A binder for this site on an archaeal adenylate kinase has to satisfy two kinds of chemistry at once. Part of the surface is crowded with lysines and arginines, mixed with some acidic residues, while a neighboring patch is aliphatic and aromatic. Charged groups need partners to repay the water they lose on binding, and nonpolar groups need a matching shape. All structures and binding outcomes here were computed, and none came from an assay.

Target sequence: MEKILFTGPPGSGKGTQAKLLKKYGYIHLSSGDLIRNSKDSVIVDYRENGGYVKGKFLLDELIFKMLNEEISKFPENSKGYILDGFVRNIKQAKDAKKRRLLDKVFYFIINKNTSIERRMKRKEERTDDKPESMESRLEVYKKETEPILEYLKENFEFYSVDASHTIEEIHKEVKRILKLD

Starting design, a three-helix minibinder of 64 residues: MPEIERSKDAYIQFMRVMRELKERGADSSLLEMLWDVEDNEDLTEAEKIDIFLFLYYFYLANNQ

In silico complex, binder last:
Amino acid sequence: MEKILFTGPPGSGKGTQAKLLKKYGYIHLSSGDLIRNSKDSVIVDYRENGGYVKGKFLLDELIFKMLNEEISKFPENSKGYILDGFVRNIKQAKDAKKRRLLDKVFYFIINKNTSIERRMKRKEERTDDKPESMESRLEVYKKETEPILEYLKENFEFYSVDASHTIEEIHKEVKRILKLD
Amino acid sequence: MPEIERSKDAYIQFMRVMRELKERGADSSLLEMLWDVEDNEDLTEAEKIDIFLFLYYFYLANNQ
């Protein structure tokens, strides 16, 4: 089975791209979906008891535990899975390597593109608390990405994808790399 | 445990939780997870709100 990471800043469309691959047999995994669907006793107890659980768990350990449990249910003949997020710092990248959670990395690059900026601008116009600008979010992401990228390039098959294009153009490039169609 | 005002709007709830976690010194990995949840089109508004609140109270319980 193919073990794929999609990584990139918020608004890069990585989740959209992961969903477009479902028709080829890839299973999309995200932290939000894992939390929503979790039957893990810590998460269930927390959701049902209003934060009662006093934990020794690190959030990363809990998330990776849930991820491993979900993957263990996949048939051996599964096409593969796409991790949407999950690896956001060097420790998480090293844990993913140690646990053999991925083989291929797609890094979705947001260039300073007016189309992307306009799409993110709509989210900023609708809140009573003004959110951070998209540029500020991108600067934080870039600052934290540099050490992760070197590790990912050295330890996995690594592909950069320009996320400034249309959804269909990006999907076409991802399919080309994965040799689909 | 400090209560956070619950909203029916997922984006408002996201912003409240984000602000509170930043003020408490939560690391960027948690903040990026909140952003990924907010961007997730497979989650309903109610599901997003529940996840934002779970992440907030989980953080408080494990960092206090």

Each candidate made one change to the best design so far. In the presence of W35D, predicted binding appeared essentially unaffected. The tryptophan, on binder helix 2, had rested against target R137. Aspartate instead formed salt bridges with target R119 and R137 and touched P10, while binder helix 1 lost contacts with target P131 and E132. Gains and losses may have cancelled, and W35 stayed.

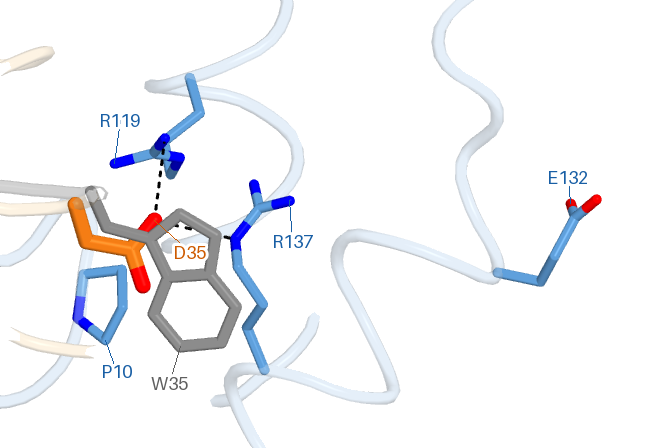
W35D near target P10, R119, E132 and R137, with the old side chain in gray, the new in orange and target residues in blue. The close-ups each come from a single predicted structure, whose polar contacts are dashed; only those that persist from model to model count as bonds in the text.

With I51K, predicted affinity fell sharply. The isoleucine, on binder helix 3, had fitted against target G32 and I35, and the lysine variant could not be placed reliably. A long, charged side chain probably suited this close nonpolar contact poorly.

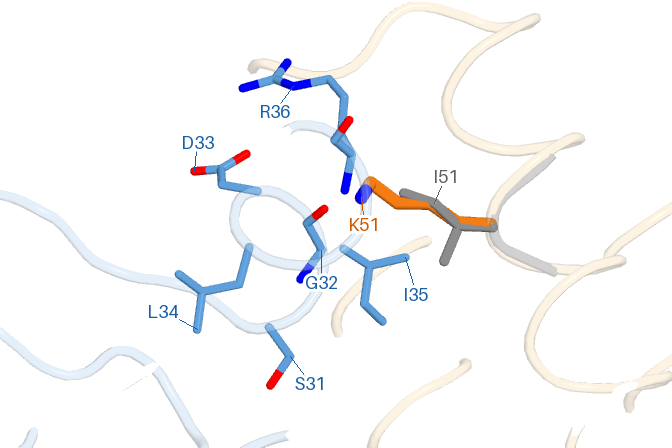
I51K laid onto the earlier design's pose, beside target G32, I35 and R36.

With M33V, the binder's modelled hold loosened. From helix 2, methionine had reached target S31, L59 and R88, whereas valine touched only I63. The shorter, branched side chain seemed unable to span the same space, and new contacts elsewhere did not make up the difference.

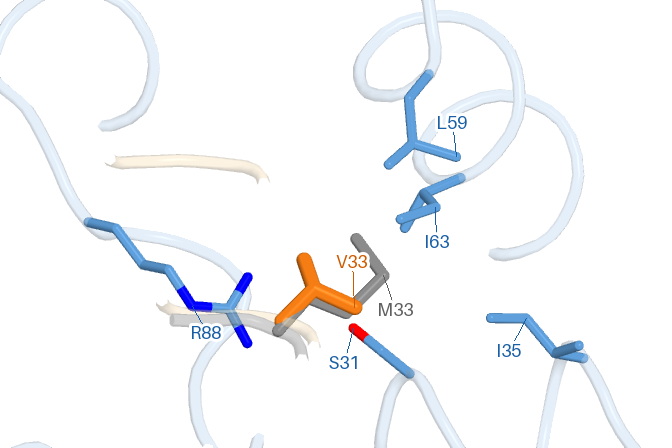
M33V among target S31, L59, I63 and R88.

In a word, the prediction for F58E was worse, and by a wide margin. The ring, on binder helix 3, had nestled among target Y46, F57, L59 and L62. With glutamate no convincing complex emerged, plausibly because burying a carboxylate among nonpolar groups is costly.

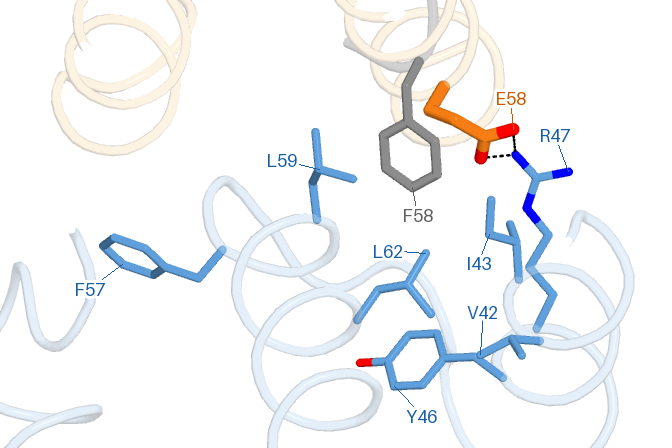
F58E among target Y46, F57, L59 and L62.

With E47D, the binder was predicted to grip about as well as before. Both acids at this helix 3 position lay against target R36 and formed a salt bridge with it, so the shorter reach apparently sufficed. The change was not kept.

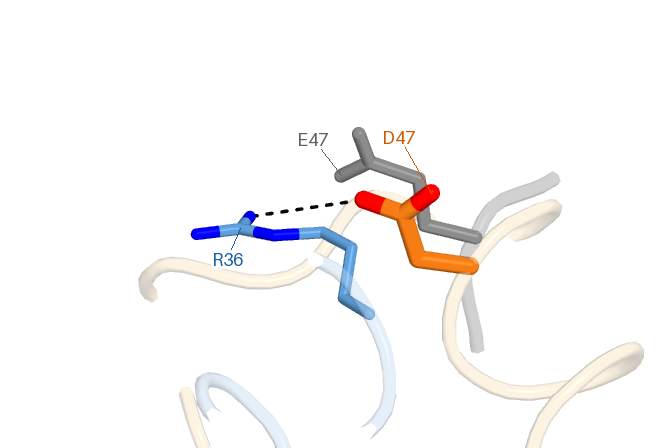
E47D beside target R36.

In the presence of L55G, computed binding appeared greatly diminished. Leucine had leaned on target L59, and the glycine candidate had no dependable bound structure. Glycine offers no side chain for packing and tends to destabilize helices, so both the contact and binder helix 3 may have suffered.

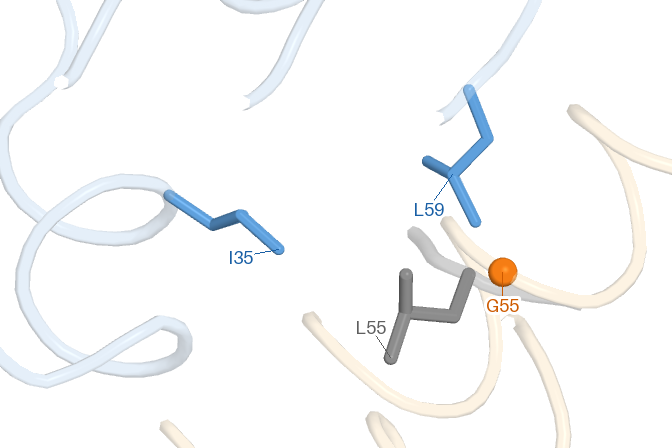
L55G near target I35 and L59.

With D42P, expected affinity dropped steeply. In the loop between binder helices 2 and 3, aspartate had paired with target K19 and made a backbone hydrogen bond to R36, although it sat near the like charge of target D33. The proline variant's placement was uncertain. Its rigid ring may have denied the loop the shape it needed.

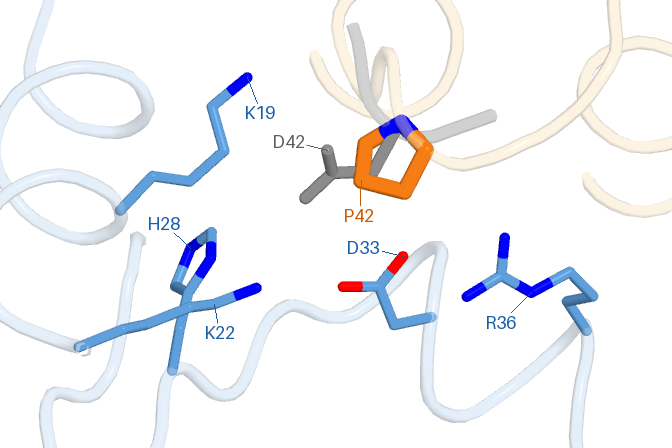
D42P laid onto the earlier design's pose, near target K19, D33 and R36.

With D42S, the predicted hold tightened. Serine gave up the salt bridge to target K19 but kept the backbone bond to R36, and its hydroxyl was small and neutral enough to sit by target D33, with which the residue now formed a hydrogen bond. Turning a repulsion into an attraction probably outweighed the lost ion pair. This candidate became the best design so far, and S42 was carried forward.

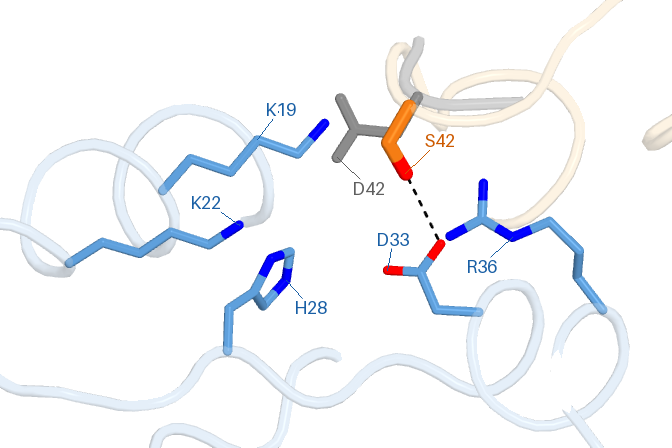
D42S near target K19, D33 and R36.

The computed verdict on F58D was much worse. In the updated binder, phenylalanine was surrounded by target V42, V53, F57, L58, L59 and L62. Aspartate, like glutamate before it, yielded no trustworthy complex, which suggested that this hydrophobic patch could not accept an acid of either length in place of the ring.

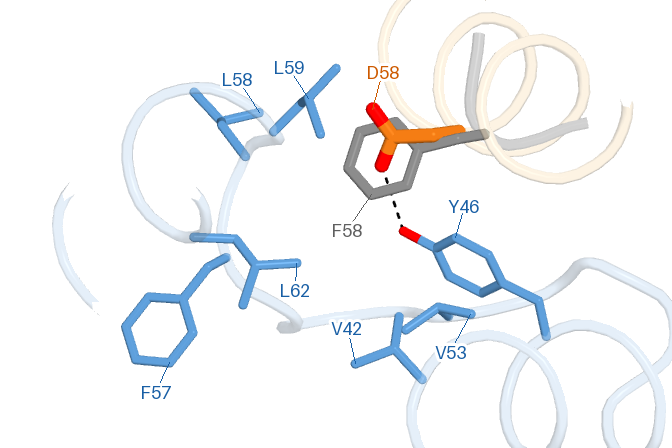
F58D among target V42, V53, F57, L58, L59 and L62.

With E47W, the modelled binder gripped far worse. Tryptophan still lay against target R36, but the salt bridge was gone. Since aspartate had been tolerated here, the negative charge probably mattered, though the bulk of the indole may also have hurt.

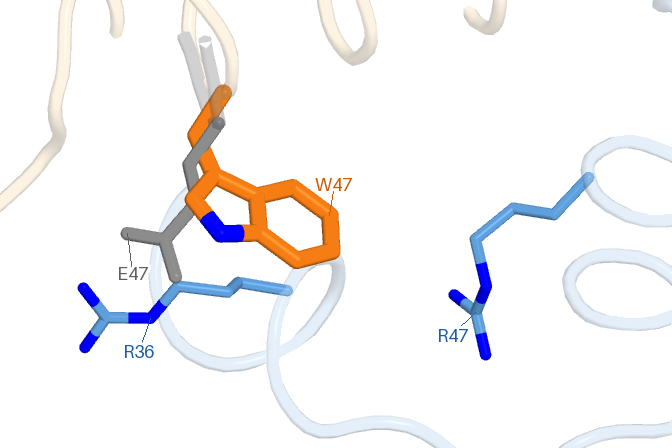
E47W beside target R36 and R47.

In the presence of E32V, predicted binding appeared much the same. The glutamate on binder helix 2 had touched target Y141 without forming a salt bridge, and valine touched both Y141 and R88. With no ion pair to lose, removing the charge apparently cost little, but E32 was retained.

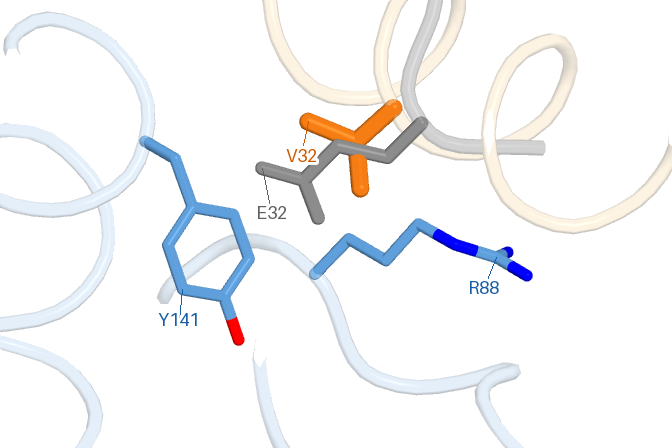
E32V near target R88 and Y141.

With I51L, computed affinity fell a long way. Leucine met the same target residues as isoleucine, G32 and I35. Elsewhere, binder helix 1 lost contacts with target P131 and E132, while other contacts appeared. These shifts did not clearly explain so large a drop, though the results with both lysine and leucine hinted that isoleucine's particular shape mattered.

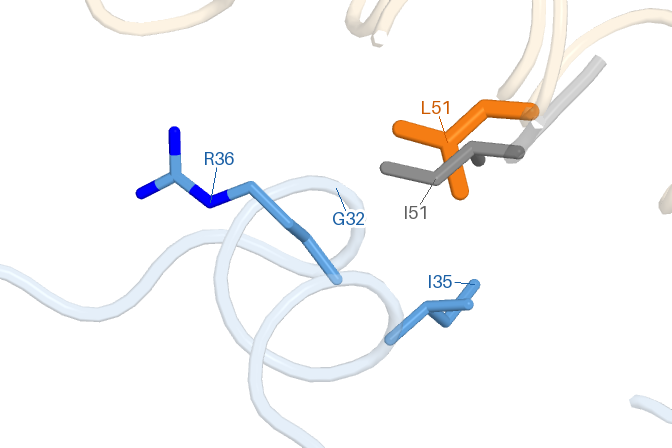
I51L beside target G32, I35 and R36.

With Y11W, the expected hold was practically unchanged. Either aromatic residue on binder helix 1 rested against target K123, and the larger ring found no further partner. Tyrosine remained.

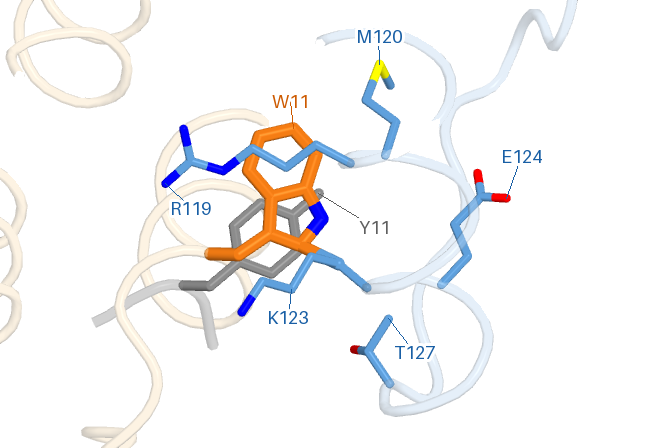
Y11W near target R119, K123 and T127.

In a word, E38A was predicted to be neutral. The glutamate on binder helix 2 had formed a salt bridge with target K123, while alanine made no lasting contact. That bridge seemed to be worth little, as is common when water competes for both partners. The change was not adopted.

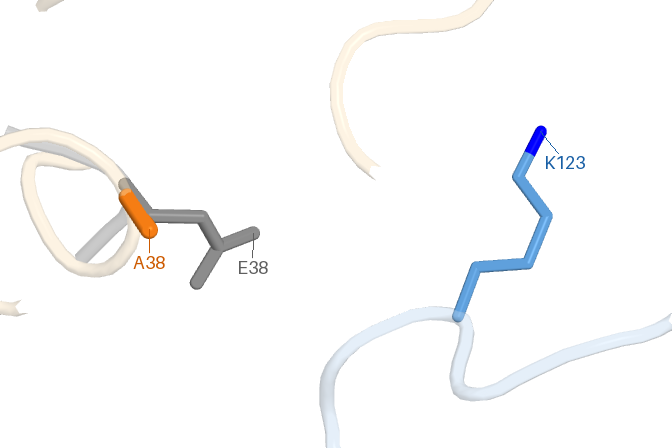
E38A beside target K123.

With S42W, the binder was predicted to grip worse. Tryptophan lay against target K19 but lost the hydrogen bonds to D33 and R36. Binder M33 also parted from target R88, and binder L55 from target L59. The bulky ring may have displaced the loop and disturbed packing farther away, so serine stayed.

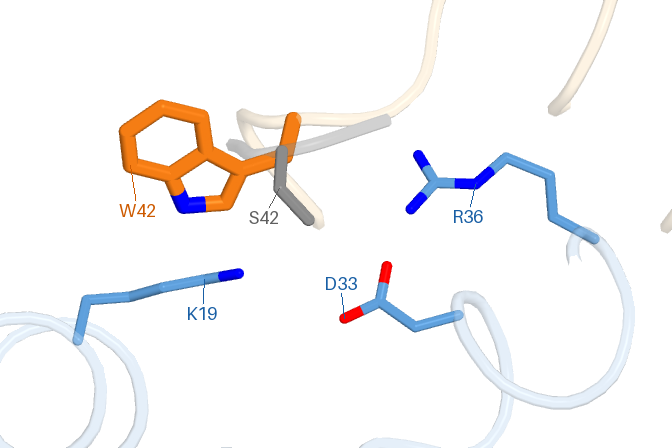
S42W near target K19, D33 and R36.

In the presence of N62A, modelled binding appeared enhanced. Near the end of binder helix 3, asparagine had touched target K56 and F57 and hydrogen-bonded to the backbone of F57. Alanine only grazed that residue, while binder F54 gained contact with target L62. The local contacts did not explain the gain, but alanine favors helices and may have let this one settle better against the hydrophobic patch. N62A joined D42S in the best design so far.

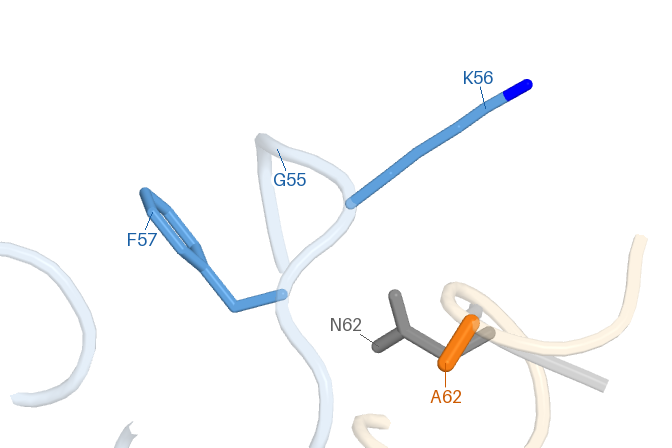
N62A beside target G55, K56 and F57.

With E32Q, predicted affinity stayed about where it was. In this design, binder E32 lay against target R88 and hydrogen-bonded to T145, and glutamine kept only the R88 contact. As with valine, the charge seemed dispensable, and the change was not carried forward.

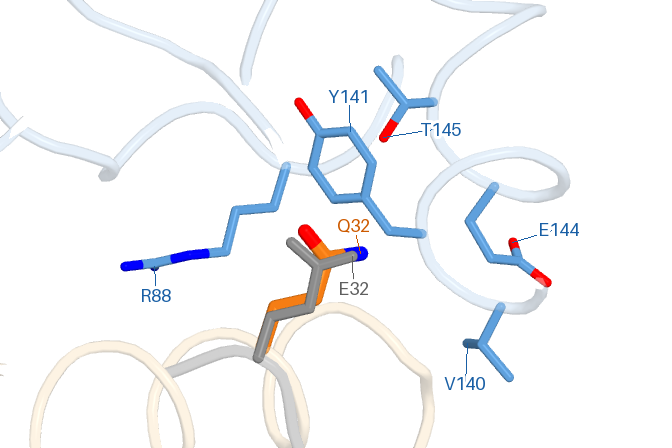
E32Q near target R88, Y141 and T145.

The best design overall was D42S+N62A, which had a confidently modelled interface and was predicted to bind far better than the starting design.

Final sequence: MPEIERSKDAYIQFMRVMRELKERGADSSLLEMLWDVEDNESLTEAEKIDIFLFLYYFYLAANQ

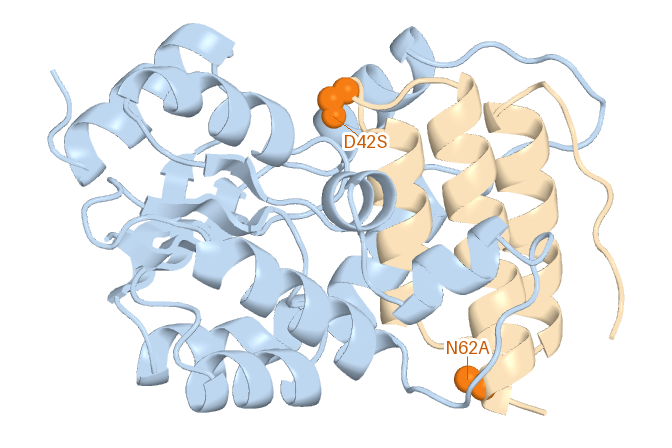
The whole final complex, with the target in pale blue, the binder in pale orange and the side chains changed by D42S+N62A as orange spheres.

The predictions favored a binder whose helix 3 presented nonpolar side chains to the target: an aromatic ring at 58 for the patch around target F57, L59 and L62, leucine at 55, and isoleucine at 51, where even leucine fared badly. On helix 2, the long methionine at 33 was preferred to valine. Around target D33 and R36, they favored a small, neutral hydrogen-bonding residue at binder position 42 and an acid of either length at 47. Alanine was preferred to asparagine at 62.

Binder D36, D39 and E41 paired with the target's lysines and arginines in the final model, but were never varied, so their worth remained untested. Binder positions 11, 32, 35 and 38 tolerated the changes tried without benefiting. The predictions argued against placing charge at 51 or 58, stripping 55 down to glycine, putting proline at 42, or installing tryptophan at 42 or 47.